# A nanobody against a helical face of a Spirosoma DUF4404 protein

The surface covered by this nanobody was mostly helical, with a few loop residues at its margins. It belonged to a DUF4404 family protein from Spirosoma, or possibly one domain of it, and combined serine and threonine hydroxyls with aliphatic and aromatic side chains.

Target sequence: MNPDDQTLEEHKQQMLVFRQTMKEQHGEEFDTLLNSYKETLQTILDQMPGMAAVELADQMVDQLDADTTLDEDERELWKGLIVIAALEMDKLIDLL

Starting nanobody: EVQLVESGGGLVQAGGSLRLSCVASGITFDNHNMAWYRQPPGNERDWVATIPPHVQVYADSVKGRFTVSRDNAKNTLYLQMNSLEPEDTATYYCWDNDNNIWGQGTLVTVSS

The two are predicted to dock like this:
Amino acid sequence: MNPDDQTLEEHKQQMLVFRQTMKEQHGEEFDTLLNSYKETLQTILDQMPGMAAVELADQMVDQLDADTTLDEDERELWKGLIVIAALEMDKLIDLL
Amino acid sequence: EVQLVESGGGLVQAGGSLRLSCVASGITFDNHNMAWYRQPPGNERDWVATIPPHVQVYADSVKGRFTVSRDNAKNTLYLQMNSLEPEDTATYYCWDNDNNIWGQGTLVTVSS
Repeated sequence: MNPDDQTLEEHKQQMLVFRQTMKEQHGEEFDTLLNSYKETLQTILDQMPGMAAVELADQMVDQLDADTTLDEDERELWKGLIVIAALEMDKLIDLL
Repeated sequence: EVQLVESGGGLVQAGGSLRLSCVASGITFDNHNMAWYRQPPGNERDWVATIPPHVQVYADSVKGRFTVSRDNAKNTLYLQMNSLEPEDTATYYCWDNDNNIWGQGTLVTVSS
């Protein structure tokens, strides 16, 4: 196994742990919102040929970081939802 | 009975501005992924913008000219349209992606 394969596997495990942590903190509401975001990202990506879900997610995260009306817990919730949804859609996690 | 009702459409000269509203009733759309679409006369419905909670994503044709926002207290979605062009002429629809519910549409006509 080359080092890139081990590093990718470590990142996948980190994201799965993060997903589980967000689910434990927010319950079934997190799963519902996650599925809604996946559908929303797919709808947008259908209009943007050649864009990966993680690229779209980066743009959305930048907006969340700039939003001064969100407290830190809200920001982490929305960022987590977007990042996990994008990673799952690009098949960068749940490949196990 | 769930309804989305758009308003604010009308006739405007090129270069002008217009603000559309979409009022939801029968539901609370907090945390819903909402969107604006438009249908030019004789053409298919085109995506304009999508408004997940706290973020906005725009079609390239409207970036920098259109701004979407929501007011959860009023259960209302807004579309601010600036620097309007004749190709913006269309019936504009709001859409609740989570419930798959469309409004009735409001007509925007941009004249030269």

All structures and binding effects described here were computed, not measured. Numbering runs sequentially along each chain rather than following an antibody scheme.

At the start, the binder's CDR1 and CDR3 hydrogen-bonded to the target's S36 and T40. CDR2 lay across target residues Y37, I44, M60, L64 and W78, while the binder's framework residue W47 rested on the target's I44, Q47 and M48. Each variant was compared with its parent, the best design up to that point. Mutations are always in the binder.

## 1. P53V/N97L

P53 in CDR2 lay against the target's Y37 and W78, and N97 in CDR3 hydrogen-bonded to its T40. Replacing both gave a predicted loss. V53 kept W78 and made a backbone hydrogen bond to Y37, while L97 only packed against T40 and T43. Leaving the threonine hydroxyl without this partner may have cost something, but neither mutation was tested alone.

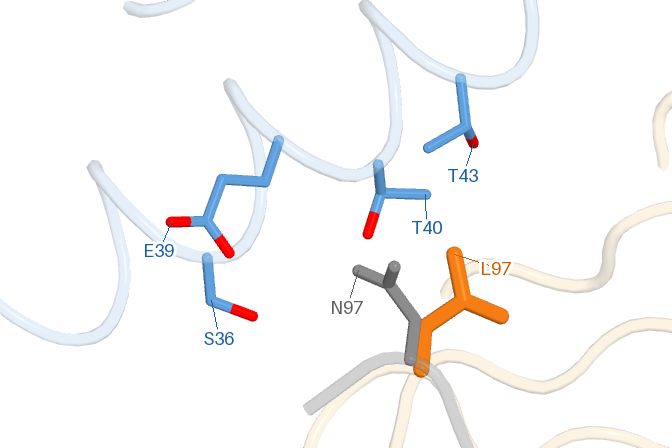
N97L near target S36, E39, T40 and T43, with the old side chain gray, the new one orange and target residues blue. Only one of the repeated predictions is pictured each time, with dashes for its possible hydrogen bonds; only those that persist from model to model count as bonds in the text.

## 2. H32A/N97Q

H32 in CDR1 had no steady contact with the target, and N97 again started from its bond to T40. This variant brought a predicted gain and became the parent. A32 made no steady contact either, but Q97 hydrogen-bonded to the target's T40 and T43 and lay against E39. The longer amide plausibly reached further along the helix, though an indirect contribution from A32 could not be excluded.

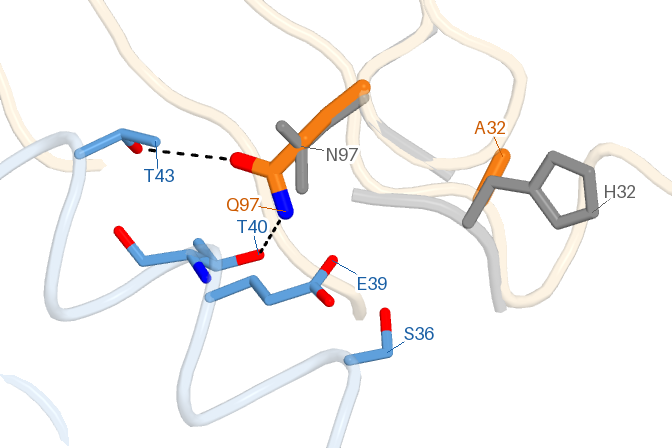
N97Q and H32A, with target S36, E39, T40 and T43.

## 3. N31Y

N31 in CDR1 rested on the target's W78. Tyrosine left predicted binding essentially unchanged, so the parent stayed. Y31 touched the same tryptophan, and its ring apparently offered no advantage over the small amide.

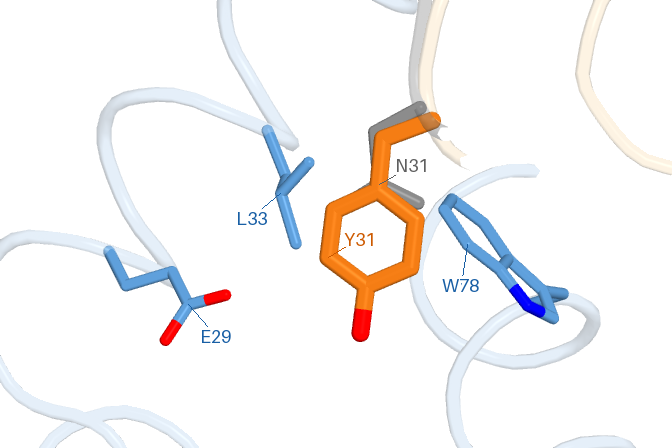
N31Y with target E29, L33 and W78.

## 4. V55F

V55 in CDR2 sat against the target's M60 and L64. Phenylalanine caused a large predicted loss. The ring touched target L56, Q59, M60 and Q63 but no longer L64, and the binder's V57 lost target L56. It was probably too bulky for the valine's place and settled elsewhere.

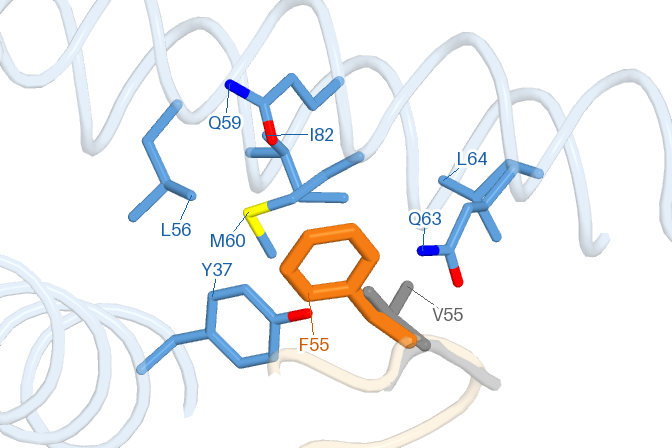
V55F among target Y37, L56, Q59, M60, Q63 and L64.

## 5. V55L

The same valine, lying on the target's M60 and L64, became leucine. The result was a predicted loss. L55 kept both partners and added Q63, so the contacts did not explain it. The site may prefer a compact side chain branched at the beta carbon.

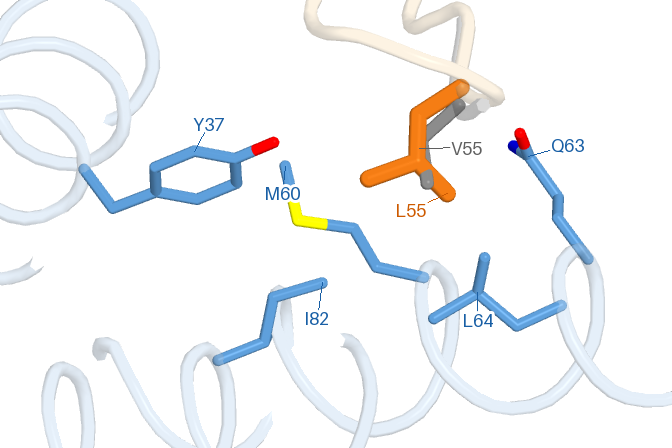
V55L beside target M60, Q63 and L64.

## 6. N31Y/V55Y

Tyrosines replaced both N31, on the target's W78, and V55, on its M60 and L64. The predicted loss was large, and the complex could not be modelled with confidence. Since N31Y alone had been neutral, V55Y was the likely cause, echoing phenylalanine at that position.

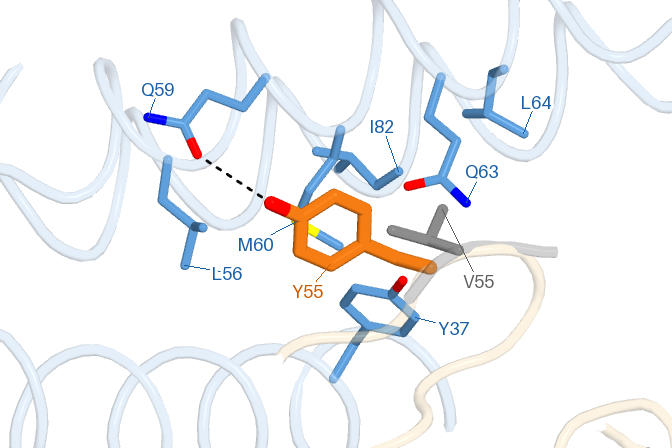
V55Y with target Y37, L56, M60, Q63 and L64.

## 7. T50K

T50 in CDR2 touched the target's I44. Lysine produced a predicted loss. K50 lay against target T43 instead, and its neighbours rearranged: the binder's N33 lost its bond to T40, and its W47 lost M48. A long, charged side chain seemed a poor match for the nonpolar surface around I44.

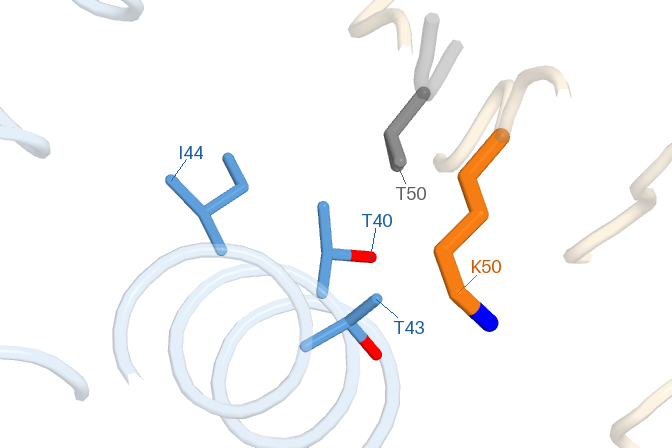
T50K near target T40, T43 and I44.

## 8. N33D

N33 in CDR1 hydrogen-bonded to the target's S36 and T40. Aspartate, although nearly the same shape, gave a predicted loss. D33 held T40 but released S36 without finding another partner. Its carboxylate cannot donate a hydrogen bond, and partly burying the charge may also have been costly.

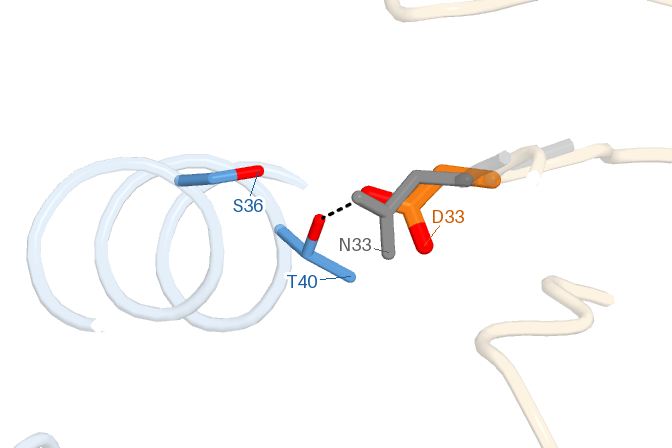
N33D beside target S36 and T40.

## 9. V57G/Y58H

In CDR2, V57 packed against the target's I44 and L56, while Y58 only grazed its M48. A large predicted loss followed, with no reliable binding arrangement. Glycine removes the nonpolar side chain and loosens the backbone, making it the likelier culprit, but the mutations were not separated.

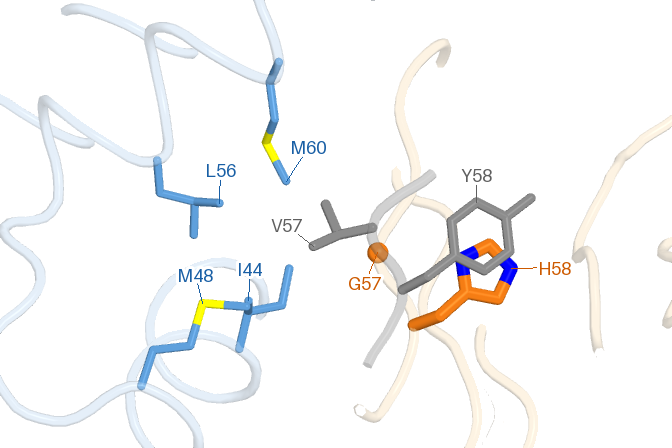
V57G and Y58H, with target I44, M48, L56 and M60.

## 10. P53L/Y58F

In this parent, P53 touched the target's Y37 and W78 and made a backbone hydrogen bond to Y37, whereas Y58 just brushed M48. The pair gave a large predicted loss. L53 kept both aromatic partners but not the bond, F58 remained marginal, and the binder's H54 lost its hydrogen bond to W78. Proline may have been shaping the loop, though Y58F could have shared the cost.

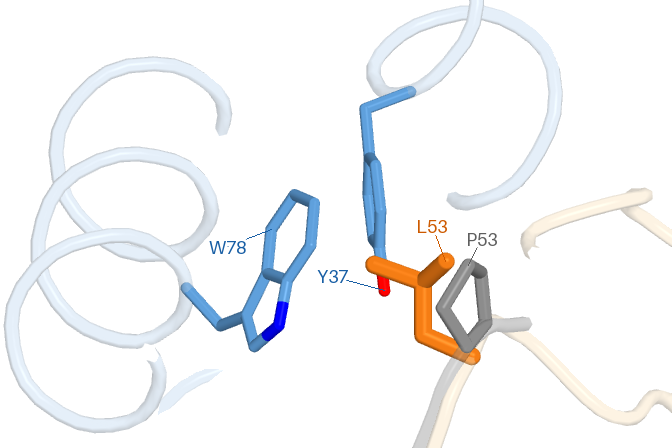
P53L against target Y37 and W78.

## 11. N33Y

Tyrosine replaced N33, the amide bonded to the target's S36 and T40. No clear change was predicted, and the parent was kept. Y33 gave up those bonds and packed against target S36 and Y37. The binder's Q97 also traded its bond to T43 for bonds to the S36 and T40 backbone. New packing seemed roughly to offset the lost polar contacts.

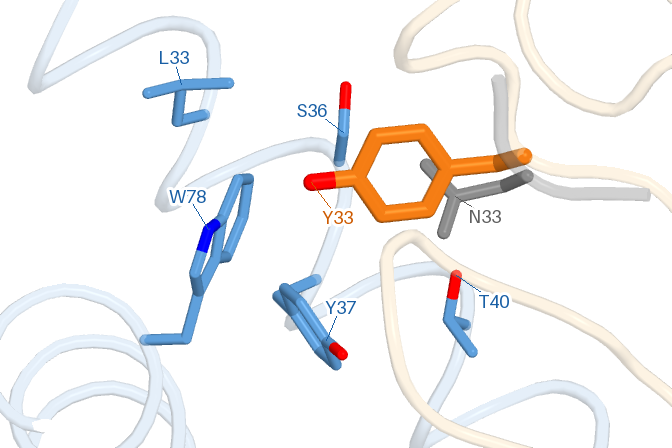
N33Y with target L33, S36, Y37, T40 and W78.

## 12. N33H

Histidine was next in place of N33 and its bonds to the target's S36 and T40. It yielded a predicted gain and was carried forward. H33 packed against S36 and Y37, as tyrosine had, while keeping a hydrogen bond to T40. The binder's Q97 shifted just as it had with tyrosine, so the advantage probably came from the imidazole supplying both a flat surface and a well-placed polar nitrogen.

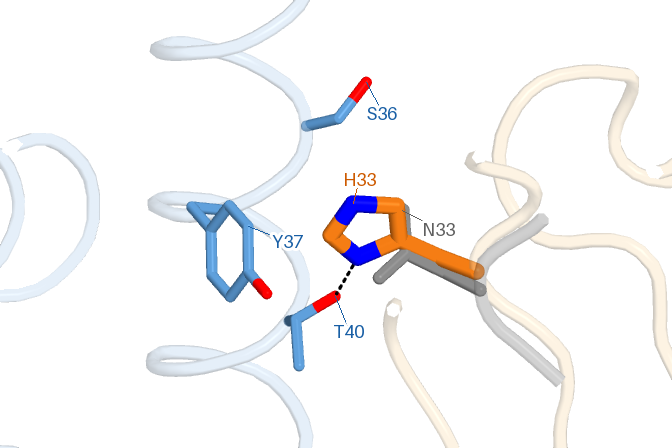
N33H beside target S36, Y37 and T40.

## 13. V57Y/Y58D

V57 now rested on the target's I44, and Y58 was still at the edge of M48. Together these mutations gave a predicted loss. Y57 spread over target I44, M48, L56 and Q59 and hydrogen-bonded to Q59, while D58 had no steady partner. The binder's N31 lost W78 and its W47 lost M48. The larger ring may have nudged the binder out of position, although the new charge could also have mattered.

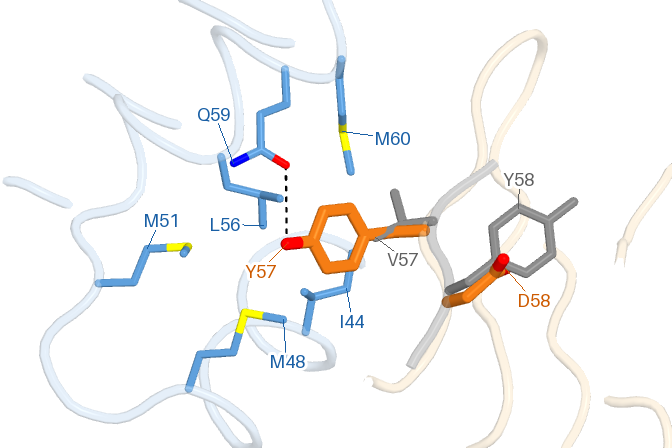
V57Y and Y58D, with target I44, M48, L56, Q59 and M60.

## 14. N31F/Q97F

N31 lay on the target's W78, and Q97 bonded to its T40 side chain and to the backbone of S36 and T40. Phenylalanine at both positions led to a large predicted loss. F31 still touched W78, while F97 covered E39, T40 and T43 without hydrogen bonding. Given the earlier tolerance of tyrosine at 31, removing the glutamine amide was the more likely cause.

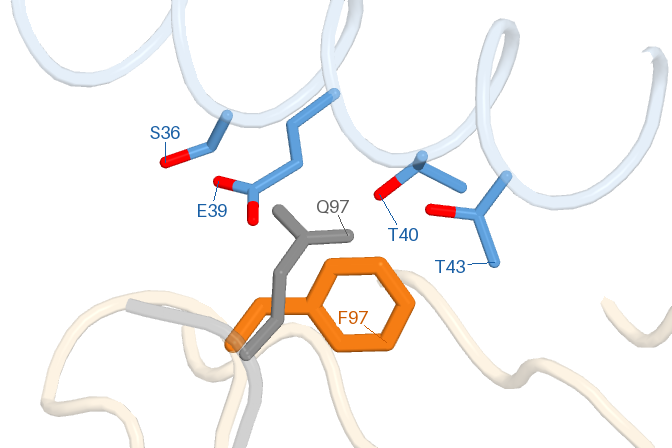
Q97F near target S36, E39, T40 and T43.

## 15. D98N

D98 in CDR3 hydrogen-bonded to the target's S36 and sat close to the similarly charged E39. Predicted binding was about the same with asparagine, which was not adopted. N98 preserved the bond and removed the charge, suggesting that any repulsion had mattered little.

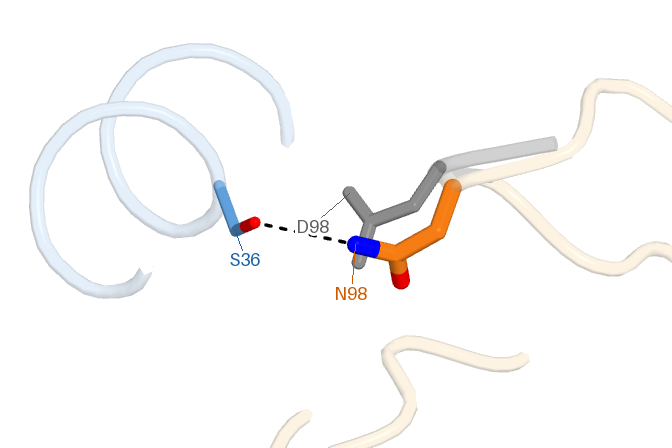
D98N beside target S36.

## 16. V57L

V57, in contact with the target's I44, was lengthened to leucine. This came out as a predicted loss. L57 reached target L56 and M60 as well as I44, while the binder's P53 stopped packing against Y37. As with tyrosine here, the extra bulk may have disturbed how CDR2 sat.

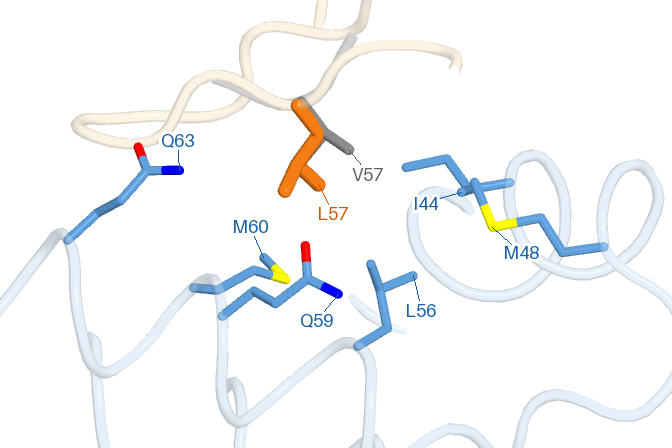
V57L among target I44, M48, L56 and M60.

## 17. V55I/D98K

V55 packed against the target's M60 and L64, and D98 bonded to its S36 near E39. The combination made no appreciable predicted difference, leaving the parent in place. I55 kept valine's partners, consistent with a preference for beta branching. K98 formed no steady contact, not even a salt bridge to E39. Both mutations seemed tolerable, though opposing effects could have cancelled.

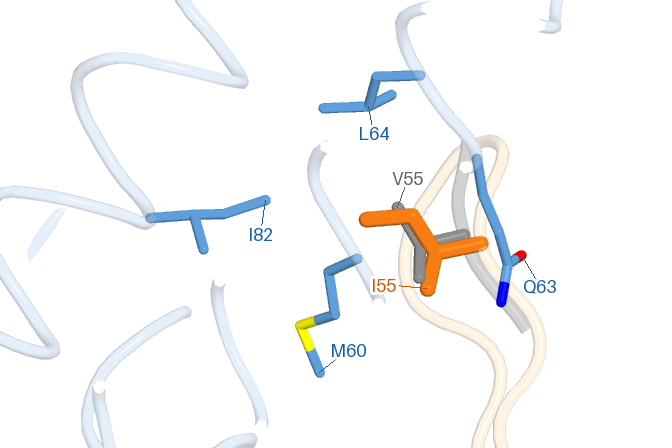
V55I with target M60, Q63, L64 and I82.

## 18. V57F/D98K

Here the lysine at 98, replacing the aspartate bonded to the target's S36, accompanied a mutation of V57, which lay on its I44. The outcome was a large predicted loss. F57 left I44 for target M60, L64 and I82, implying a shifted pose, and K98 again found no steady partner. Because D98K had been tolerated alongside V55I, the phenylalanine was probably responsible.

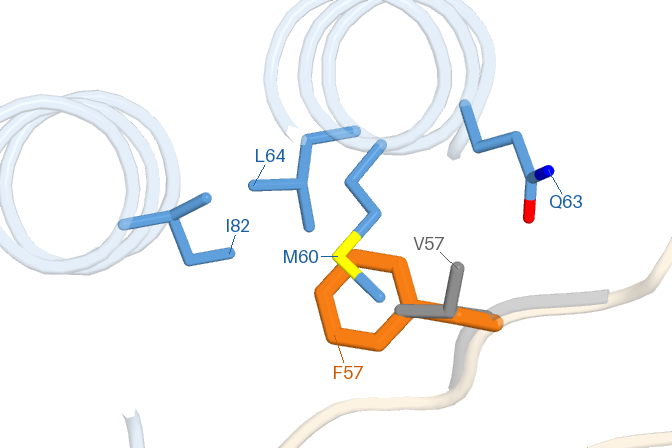
V57F with target M60, Q63, L64 and I82, the old binder laid onto the new pose.

## 19. P52I

P52 in CDR2 touched the target's Y37 and T40. Isoleucine delivered a predicted gain and was kept. I52 packed against Y37 alone, and the binder's P53 lost its contacts with that tyrosine. Meanwhile the binder's H54 gained a hydrogen bond to target D67, and its Q97 exchanged the bond to the T40 backbone for one to the S36 side chain. Isoleucine may have fitted Y37 better, or removing the proline ring may have let the loop resettle.

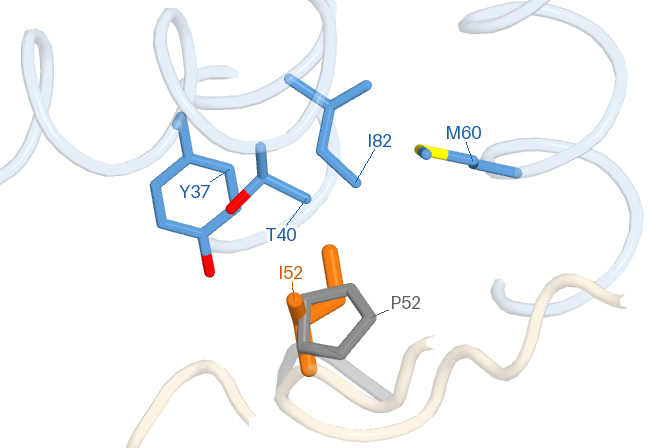
P52I near target Y37, T40, M60 and I82.

## What this surface asks of a binder

The best design carried H32A/N33H/P52I/N97Q. It showed a large predicted gain over the start, with a confidently modelled interface.

Final nanobody: EVQLVESGGGLVQAGGSLRLSCVASGITFDNAHMAWYRQPPGNERDWVATIIPHVQVYADSVKGRFTVSRDNAKNTLYLQMNSLEPEDTATYYCWDQDNNIWGQGTLVTVSS

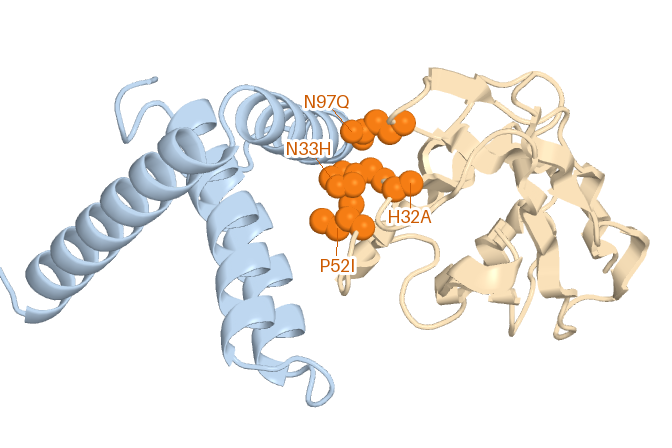
The final complex, with the target pale blue, the binder pale orange and side chains that differ from the start as orange spheres.

Around the target's S36 and T40, the predictions favored uncharged side chains able to pack and hydrogen-bond together: histidine at binder position 33 and glutamine at 97. Aspartate at 33 lost ground, as did variants with a nonpolar residue at 97. Positions 31 and 98 were more permissive, but nothing tried there helped.

On the hydrophobic patch, they favored compact, beta-branched residues: isoleucine at 52 against the target's Y37, valine or perhaps isoleucine at 55 against M60 and L64, valine at 57 against I44 and M60, and threonine at 50 against I44. The binder's W47, H54, Q56 backbone and W95 also contributed contacts, but those positions were never varied.

The predictions argued against leucine or aromatics at 55, a larger side chain at 57 and lysine at 50. Glycine at 57 and replacement of P53 also looked unfavorable, though they appeared only in paired mutations. On this patch, side chains that touched more of the target often fitted it less well.